Student: The target is a lipocalin-like domain-containing protein from Mesorhizobium, and the binder is an antibody Fv. How does the starting design sit on it?

Target: MPPGEDVPAKYVAFSGIWGGQLDGMYDGKLAVLTITRGGNVTATYAWGDVADNKPGVADGEGKIFGNTLKLRRLPNGADVSAVIQADGTLAVTYGLADRTYTGTFTKQ

Starting design: VH: EVQLVQSGAEVKKPGASVKVSCKASGYIFIYHIMHWVRQAPGQGLEWIGGISALLDVTIYRRKFQGRVTMTADTSTSTVYMELSSLRSEDTAVYYCARQNLYDFGYWGQGTLVTVSS VL: DVQVTQSPSSLSASVGDRVTITCRSSQSLDSEGGEILLSWYLHKPGKAPQLLIYEASNRASGVPDRFSGSGSGTDFTLTISSLQPEDFATYYCMQLDGAAFTFGQGTKVEIK

Computed backbone of the complex, before any changes:
């Protein structure tokens, strides 16, 4: 996914399709579609089963703050954030209801 | 300039399958989830499901689970919906619709599928 | 599953009348951050549905000012302030819950 022109290299690192498992068991996929110079992001997130939450996919919007991408709450009620790691992976946090799930997503 | 162009009308017998296509143009195809919605005669609009070609993920309304398959061909910017084990109540106009965040801003022209013995 | 009920099922009105259609969800459609997961559509026989209102109150591009939407939580209203002859159609609300979309059963508006 190409970011826009003049996007800082630190934001470009979030670009692409990412996949992994939350708490080692719940599949997740994150596509970062566009990134602006100001760190505004459009994305699509796909979730597998998480507790009683049915699998789904939704568009999302978000913003990069430093090394962290934070999406607006998804239509299923989830709060998703991702921290870019030195090794090029994303440390993803998925909050749903009163529970937090974490995982490492890798670029696909 | 966004256009969604669907395949032509189909007539099928009960028990058969139908595959409807929706060719997209005027936007980046993989950036948007595509949905299918139908309307049977005398009935309201009914969501069937959607597909993210980018993430290779499909979501189907429970009622259609097991009978519907949605696929995408990114090289031709085309989404397909196949509905199997057709019944007379599957007679409807089938629409593709492109999602923008939380709504369907663009729709195909519709495809009439008639299931009759 | 979240259910959405429209009222009335149909109505007849004269050109110039103010028309109000309601949509009630079994569950709140508000999202943190201000997004409201409800939209309104117009559907005429032989044509594709047309988006009128998104996120409960925002008019889609090209939609005339006489159409407005309001509401939050479980109760939503589409208003046509001065009905025109071309407004003869069936109107649907649609809600998003998770990844699933559900339409109301529709409201048929007939012009006298």
């Amino acid at each position: 996914m190409p970011p826009g022109e003049d996007v800082p290299a630190k934001y470009v690192a979030f670009s692409g399709i990412w996949g992994g498992q939350l708490d080692g068991m719940y599949d997740g996929k994150l596509a970062v579609l566009t990134i602006t110079r100001g760190g505004n992001v459009t994305a699509t997130y796909a979730w597998g089963d998480v507790a009683d939450n049915k699998p789904g996919v939704a568009d999302g919007e978000g913003k990069i703050f430093g090394n962290t991408l934070k999406l607006r709450r998804l239509p299923n009620g989830a709060d998703v954030s991702a921290v870019i790691q030195a090794d090029g992976t994303l440390a993803v946090t998925y909050g749903l209801a009163d529970r937090t799930y974490t995982g490492t997503f890798t670029k696909q | 300039e966004v256009q969604l162009v669907q395949s032509g009308a189909e007539v099928k017998k009960p028990g058969a399958s139908v595959k409807v296509s929706c060719k997209a143009s005027g936007y980046i195809f993989i950036y948007h989830i595509m949905h299918w919605v139908r309307q049977a005669p005398g009935q309201g609009l009914e969501w069937i499901g959607g597909i993210s070609a980018l993430l290779d993920v499909t979501i189907y309304r429970r009622k259609f689970q097991g009978r519907v398959t949605m696929t995408a061909d990114t090289s031709t910017s085309t989404v397909y919906m196949e509905l199997s084990s057709l019944r007379s109540e599957d007679t409807a106009v089938y629409y593709c619709a492109r999602q923008n965040l939380y709504d369907f801003g663009y729709w195909g022209q519709g495809t009439l599928v008639t299931v009759s013995s | 599953d979240v259910q959405v009920t429209q009222s009335p099922s149909s109505l007849s009105a004269s050109v110039g009348d103010r028309v109000t259609i309601t949509c009630r969800s079994s569950q709140s459609l508000d999202s943190e951050g201000g997004e409201i997961l409800l939209s309104w559509y117009l559907h005429k026989p032989g044509k594709a549905p047309q988006l009128l209102i998104y996120e409960a109150s925002n008019r889609a591009s090209g939609v005339p000012d006489r159409f407005s939407g309001s509401g939050s939580g479980t109760d939503f209203t589409l208003t046509i302030s001065s009905l025109q002859p071309e407004d003869f159609a069936t109107y649907y609300c649609m809600q998003l819950d998770g990844a699933a979309f559900t339409f109301g059963q529709g409201t048929k508006v007939e012009i006298k």

Tutor: The structures and binding changes all come from computation, not measurement. HC and LC mark the binder's heavy and light chains, each numbered sequentially. HC Y31, I33, L54 and L55 lie mainly against the target's strands, and HC L101 meets target D59 and E61. HC Y102 and LC L37, L96 and G98 gather around P75 in a target loop.

Student: LC E32 only grazes target R73. Which way does binding move in the LC E32P variant?

Tutor: Upward: predicted binding improves, and this becomes the running best. The backbone of LC P32 hydrogen-bonds to target R73, and HC Y31 gains a hydrogen bond to the target L33 backbone, although LC E35 loses its salt bridge with target R72. Proline restricts the backbone and may hold the loop in a suitable shape.

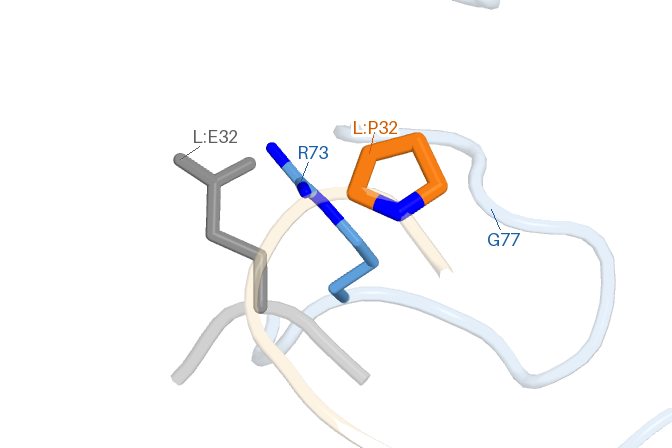
LC E32P near target R73 and G77, with the old side chain gray, the new one orange and target residues blue. Each close-up shows one of several predicted models, with close polar atoms joined by dashes; the text goes by what most predictions agree on, which may be fewer bonds.

Student: What is your verdict on LC P32W, replacing the proline whose backbone bonds to target R73?

Tutor: Unfavourable; predicted binding falls sharply. Tryptophan hardly reaches target R73, and hydrogen bonds from HC Y31 and L101 disappear. Its bulk apparently cannot substitute for proline's constraint.

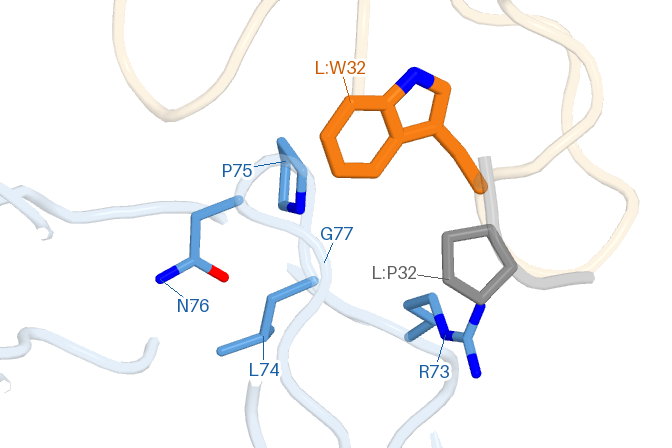
LC P32W beside the target stretch from R73 to G77.

Student: HC Y102 rests against target R72 and P75. Does HC Y102Q strengthen or weaken the complex?

Tutor: It weakens the modelled complex greatly. No reliable pose emerges, so I can only infer that glutamine lacks the broad face a ring offers to proline and arginine.

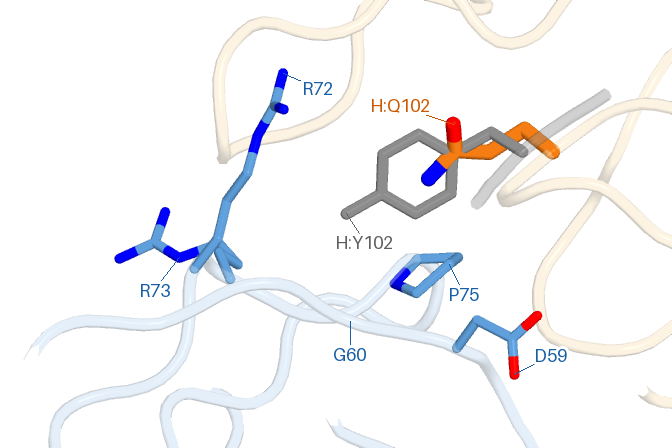
HC Y102Q with target D59, R72 and P75.

Student: LC A99 sits against target W47 and G56. Can I order LC A99Q without worrying about losing binding?

Tutor: No, binding is expected to drop steeply. The new contacts are uncertain, but a spot that suits a methyl group may have no room for a longer, polar side chain.

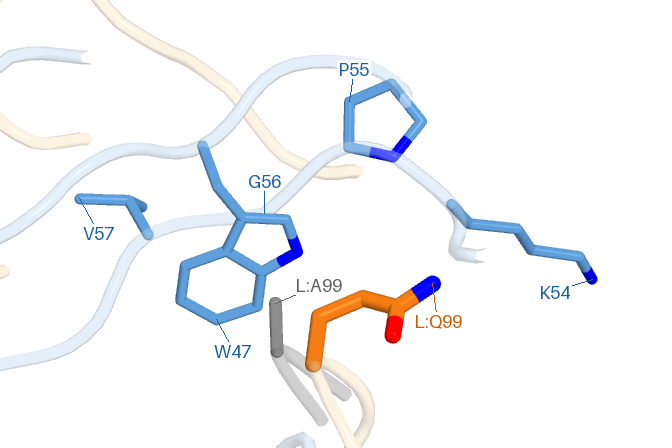
LC A99Q with target W47, P55 and G56.

Student: HC I33 touches target V57 and A58. Is binding gained or reduced with HC I33L?

Tutor: Much reduced in the prediction, with no dependable placement of the binder. Both residues are hydrophobic and equal in size, so isoleucine's branching close to the backbone may matter for the fit.

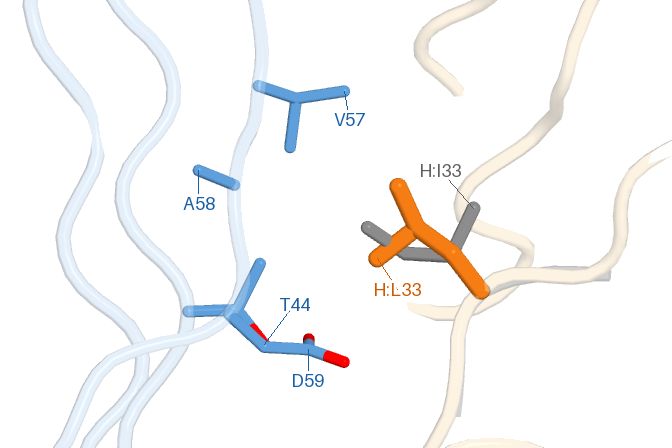
HC I33L with target V57, A58 and D59.

Student: LC G98 and target P75 share a hydrogen bond between their backbones. Is LC G98N likely to be harmful?

Tutor: Yes, it is predicted to be very harmful, and the pose is unresolved. Glycine may permit a close approach or a backbone turn that asparagine disturbs.

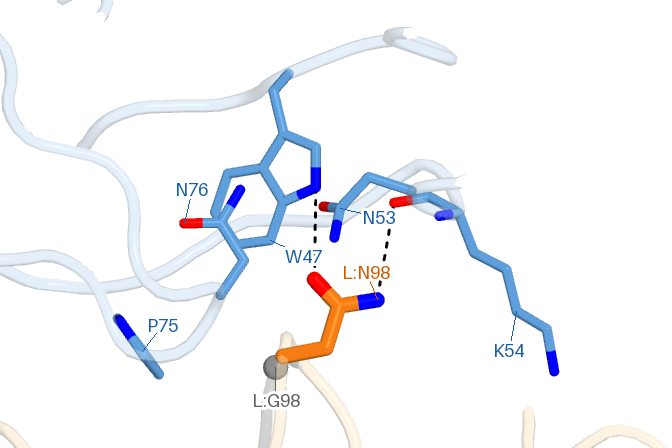
LC G98N with target W47, P75 and N76.

Student: Back at the tyrosine lying on target R72 and P75, in which direction does HC Y102M take binding?

Tutor: Downward: computed binding deteriorates badly, again without a trustworthy pose. Taken with glutamine, methionine suggests that a flexible chain, polar or hydrophobic, is a poor substitute for tyrosine here.

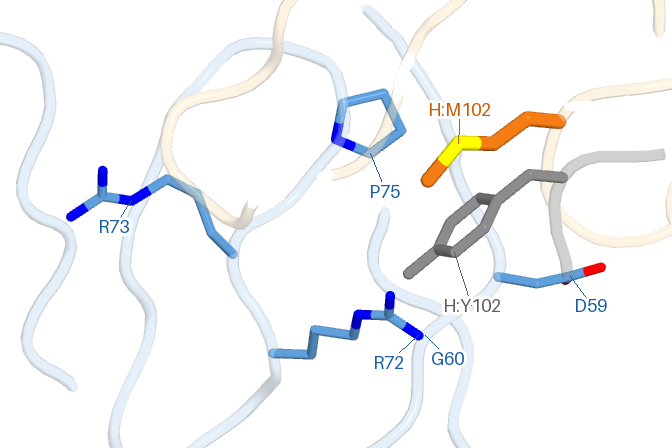
HC Y102M with target R72, R73 and P75.

Student: HC I30 just brushes target M1. How would you judge HC I30L?

Tutor: Favourable; predicted binding goes up, and the replacement joins LC E32P in the running best. HC L30 makes no consistent contact with the target, so contacts do not explain the gain. An effect on the loop's own shape is possible.

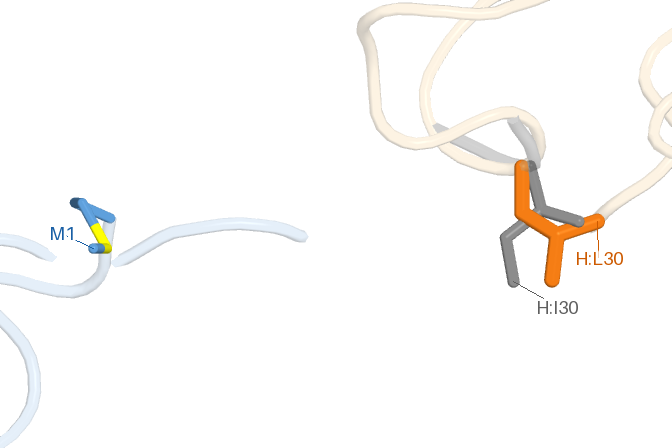
HC I30L with target M1.

Student: HC Y31 leans on target L33 and hydrogen-bonds to its backbone. Is the complex stronger or weaker with HC Y31K?

Tutor: Far weaker, as modelled. Lysine touches target L33 and T42 but drops the hydrogen bond, and HC L101 loses its hold on target D59. A slender, charged chain may seat this loop less well than the ring does.

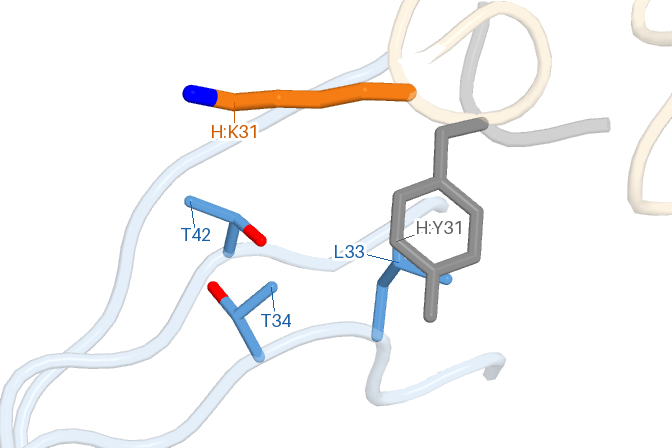
HC Y31K with target L33, T34 and T42.

Student: HC L101 lies along target D59, G60 and E61, with a backbone hydrogen bond to that aspartate. Is HC L101Y safe to order?

Tutor: No, a large loss of binding is predicted. Tyrosine covers the same residues and hydrogen-bonds to target E61, but the backbone bond to target D59 goes, as does the one between LC G98 and target P75. The larger ring probably shifts the binder, costing more than its new bond returns.

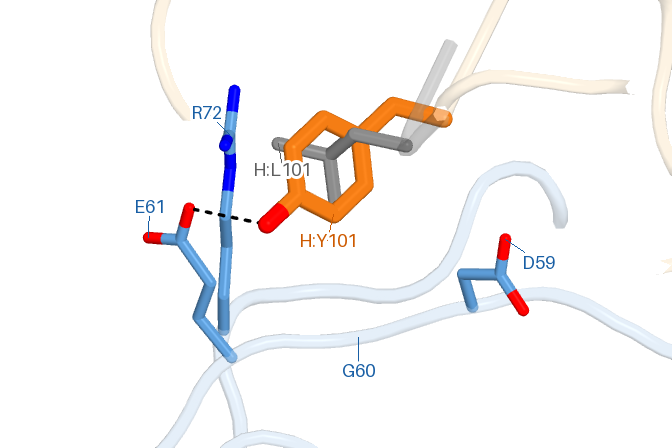
HC L101Y with target D59, G60 and E61.

Student: With a smaller residue against that same target stretch, HC L101T, is binding gained or reduced?

Tutor: Predicted binding is heavily reduced. Threonine scarcely reaches target D59 and E61, and the backbone bond is absent. Leucine seems large enough to cover this strand without crowding it.

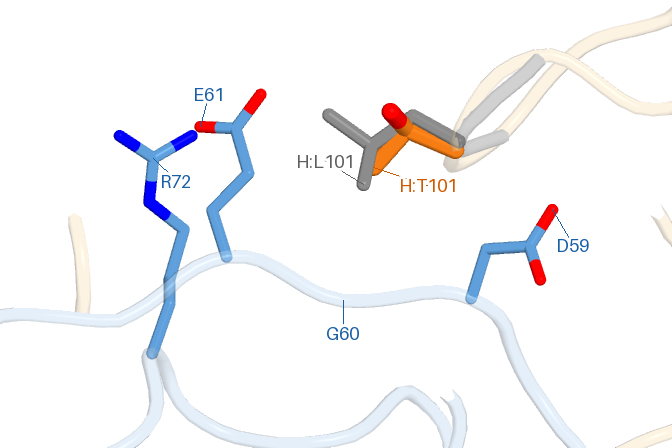
HC L101T with target D59, G60 and E61.

Student: HC Y31F removes the hydroxyl from the tyrosine that bonds to the target L33 backbone. Is that likely to hurt?

Tutor: Yes, severely, according to the prediction. There is no reliable pose to inspect, but the result suggests that a wholly nonpolar ring suits this site poorly.

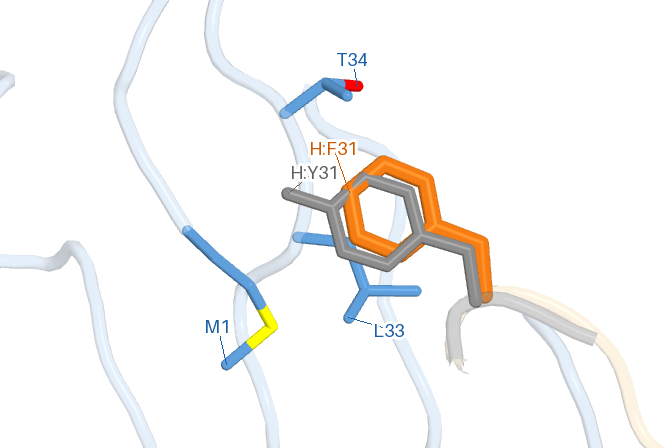
HC Y31F with target M1, L33 and T34.

Student: In the running best, LC E35 lies against target R72 and can form a salt bridge with it, though that pairing comes and goes. Which way does LC E35P move binding?

Tutor: Upward: predicted binding improves greatly, making this the running best. Proline still touches target R72, which now hydrogen-bonds to the LC G34 backbone, and HC Y102 gains a hydrogen bond to target E61. A stiffer loop may present its backbone well enough to outweigh the lost charge.

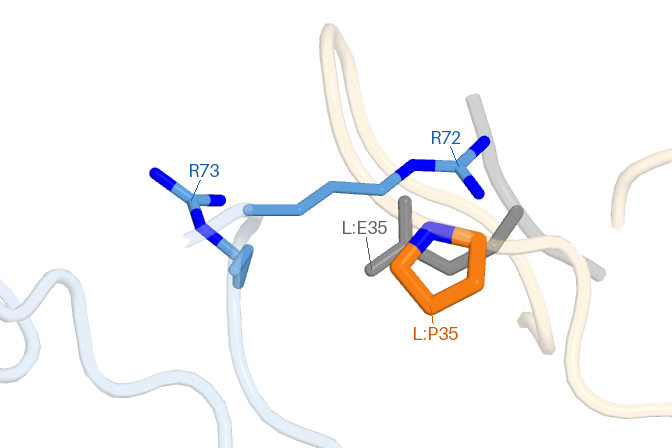
LC E35P with target R72 and R73.

Student: HC Q99 makes only glancing contact with target D59. What verdict does HC Q99G get?

Tutor: Neutral; computed binding is about flat, so the running best keeps glutamine. Glycine also just skims target D59, while HC I33 and L101 regain contact with target A58 and D59, respectively. The glutamine side chain seems to contribute little.

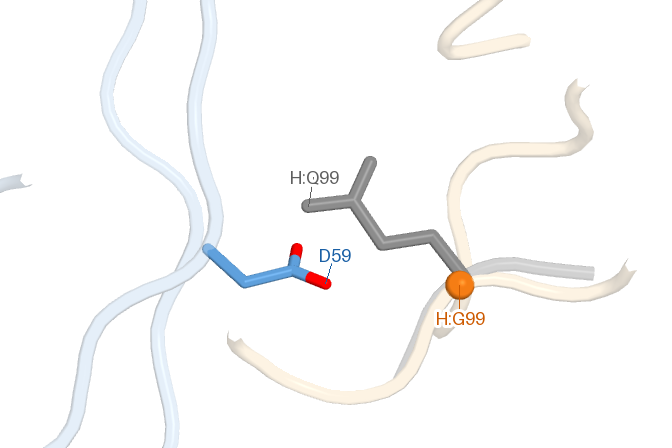
HC Q99G with target D59.

Student: Does putting a ring at that marginal contact with target D59, HC Q99Y, strengthen or weaken the complex?

Tutor: It is predicted to weaken it. Tyrosine presses on target A58 and D59, but the hydrogen bonds from HC Y31, L55 and L101 are lost. The added bulk may nudge the heavy-chain loops out of alignment.

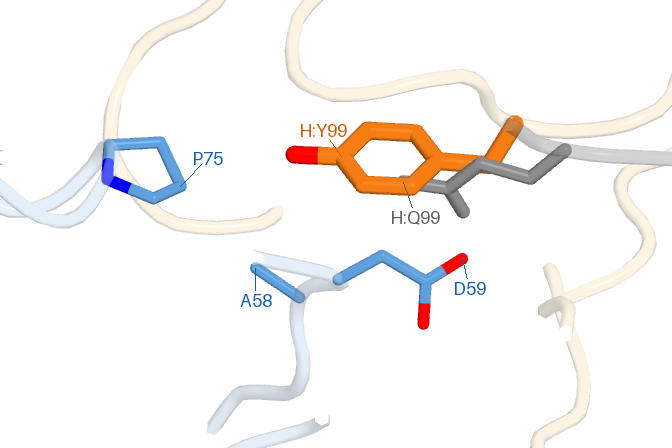
HC Q99Y with target A58, D59 and P75.

Student: HC L54 contacts target M1 and I17. Can I order HC L54N without sacrificing binding?

Tutor: Yes, binding is expected to hold roughly steady, though the running best retains leucine. Asparagine keeps the contact with target I17 and loses target M1, while HC L55 picks up target A31 and Y45, perhaps compensating.

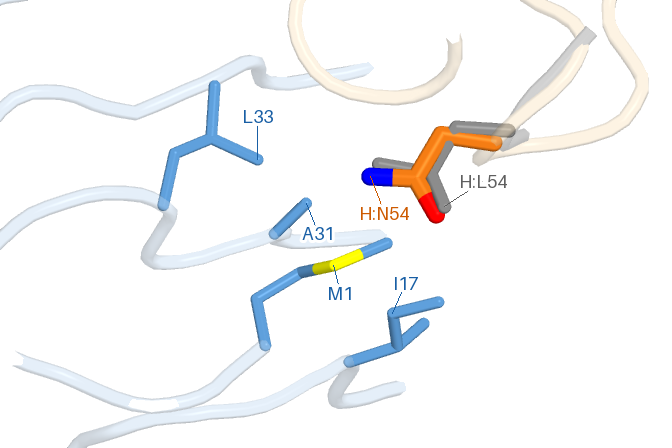
HC L54N with target M1, I17 and A31.

Student: HC Y31 now touches target M1, L33 and T34, and still bonds to the target backbone. Is HC Y31H likely to be harmful?

Tutor: No, it is predicted to be about neutral, and tyrosine stays. Histidine rests on target M1 and L33 without the hydrogen bond, so that bond appears dispensable. Set beside lysine and phenylalanine, it suggests that this site prefers a ring with some polarity.

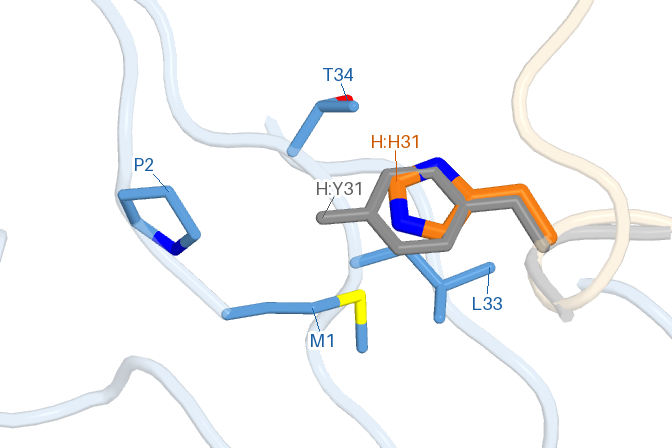
HC Y31H with target M1, L33 and T34.

Student: Which design is best overall?

Tutor: The one carrying LC E32P, HC I30L and LC E35P. Its predicted binding is far better than the starting design's, and its interface is modelled with confidence.

Its sequence: VH: EVQLVQSGAEVKKPGASVKVSCKASGYIFLYHIMHWVRQAPGQGLEWIGGISALLDVTIYRRKFQGRVTMTADTSTSTVYMELSSLRSEDTAVYYCARQNLYDFGYWGQGTLVTVSS VL: DVQVTQSPSSLSASVGDRVTITCRSSQSLDSPGGPILLSWYLHKPGKAPQLLIYEASNRASGVPDRFSGSGSGTDFTLTISSLQPEDFATYYCMQLDGAAFTFGQGTKVEIK

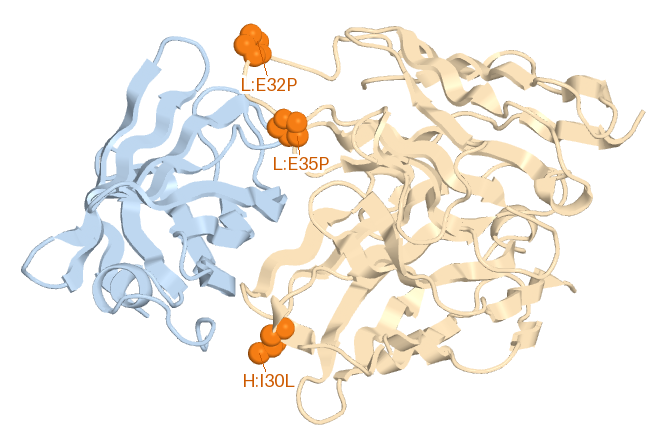
The whole final complex, with the target pale blue, the binder pale orange and side chains that differ from the start as orange spheres.

Student: So what does this target want from a binder?

Tutor: Beside target R72 and R73, the predictions favour prolines at LC 32 and 35, probably to shape a loop that bonds through its backbone. LC E55 supplies a salt bridge to target R72. Leucine is preferred to isoleucine at HC 30, for reasons the contacts leave open.

Around target P75, they favour tyrosine at HC 102 and glycine at LC 98, with a small alanine at LC 99 against target W47. Along the strands, they favour isoleucine at HC 33, leucine at HC 101 and a polar ring, tyrosine or histidine, at HC 31. HC 54 tolerates asparagine, and HC 99 tolerates glycine.

The predictions argue against large rings at LC 32, HC 99 and HC 101, longer side chains at LC 98 and 99, shrinking HC 101, and flexible chains in place of HC Y102. Even replacements as mild as HC I33L and HC Y31F fare badly, and new side-chain contacts appear to be a poor trade when the hydrogen bonds involving backbone go with them.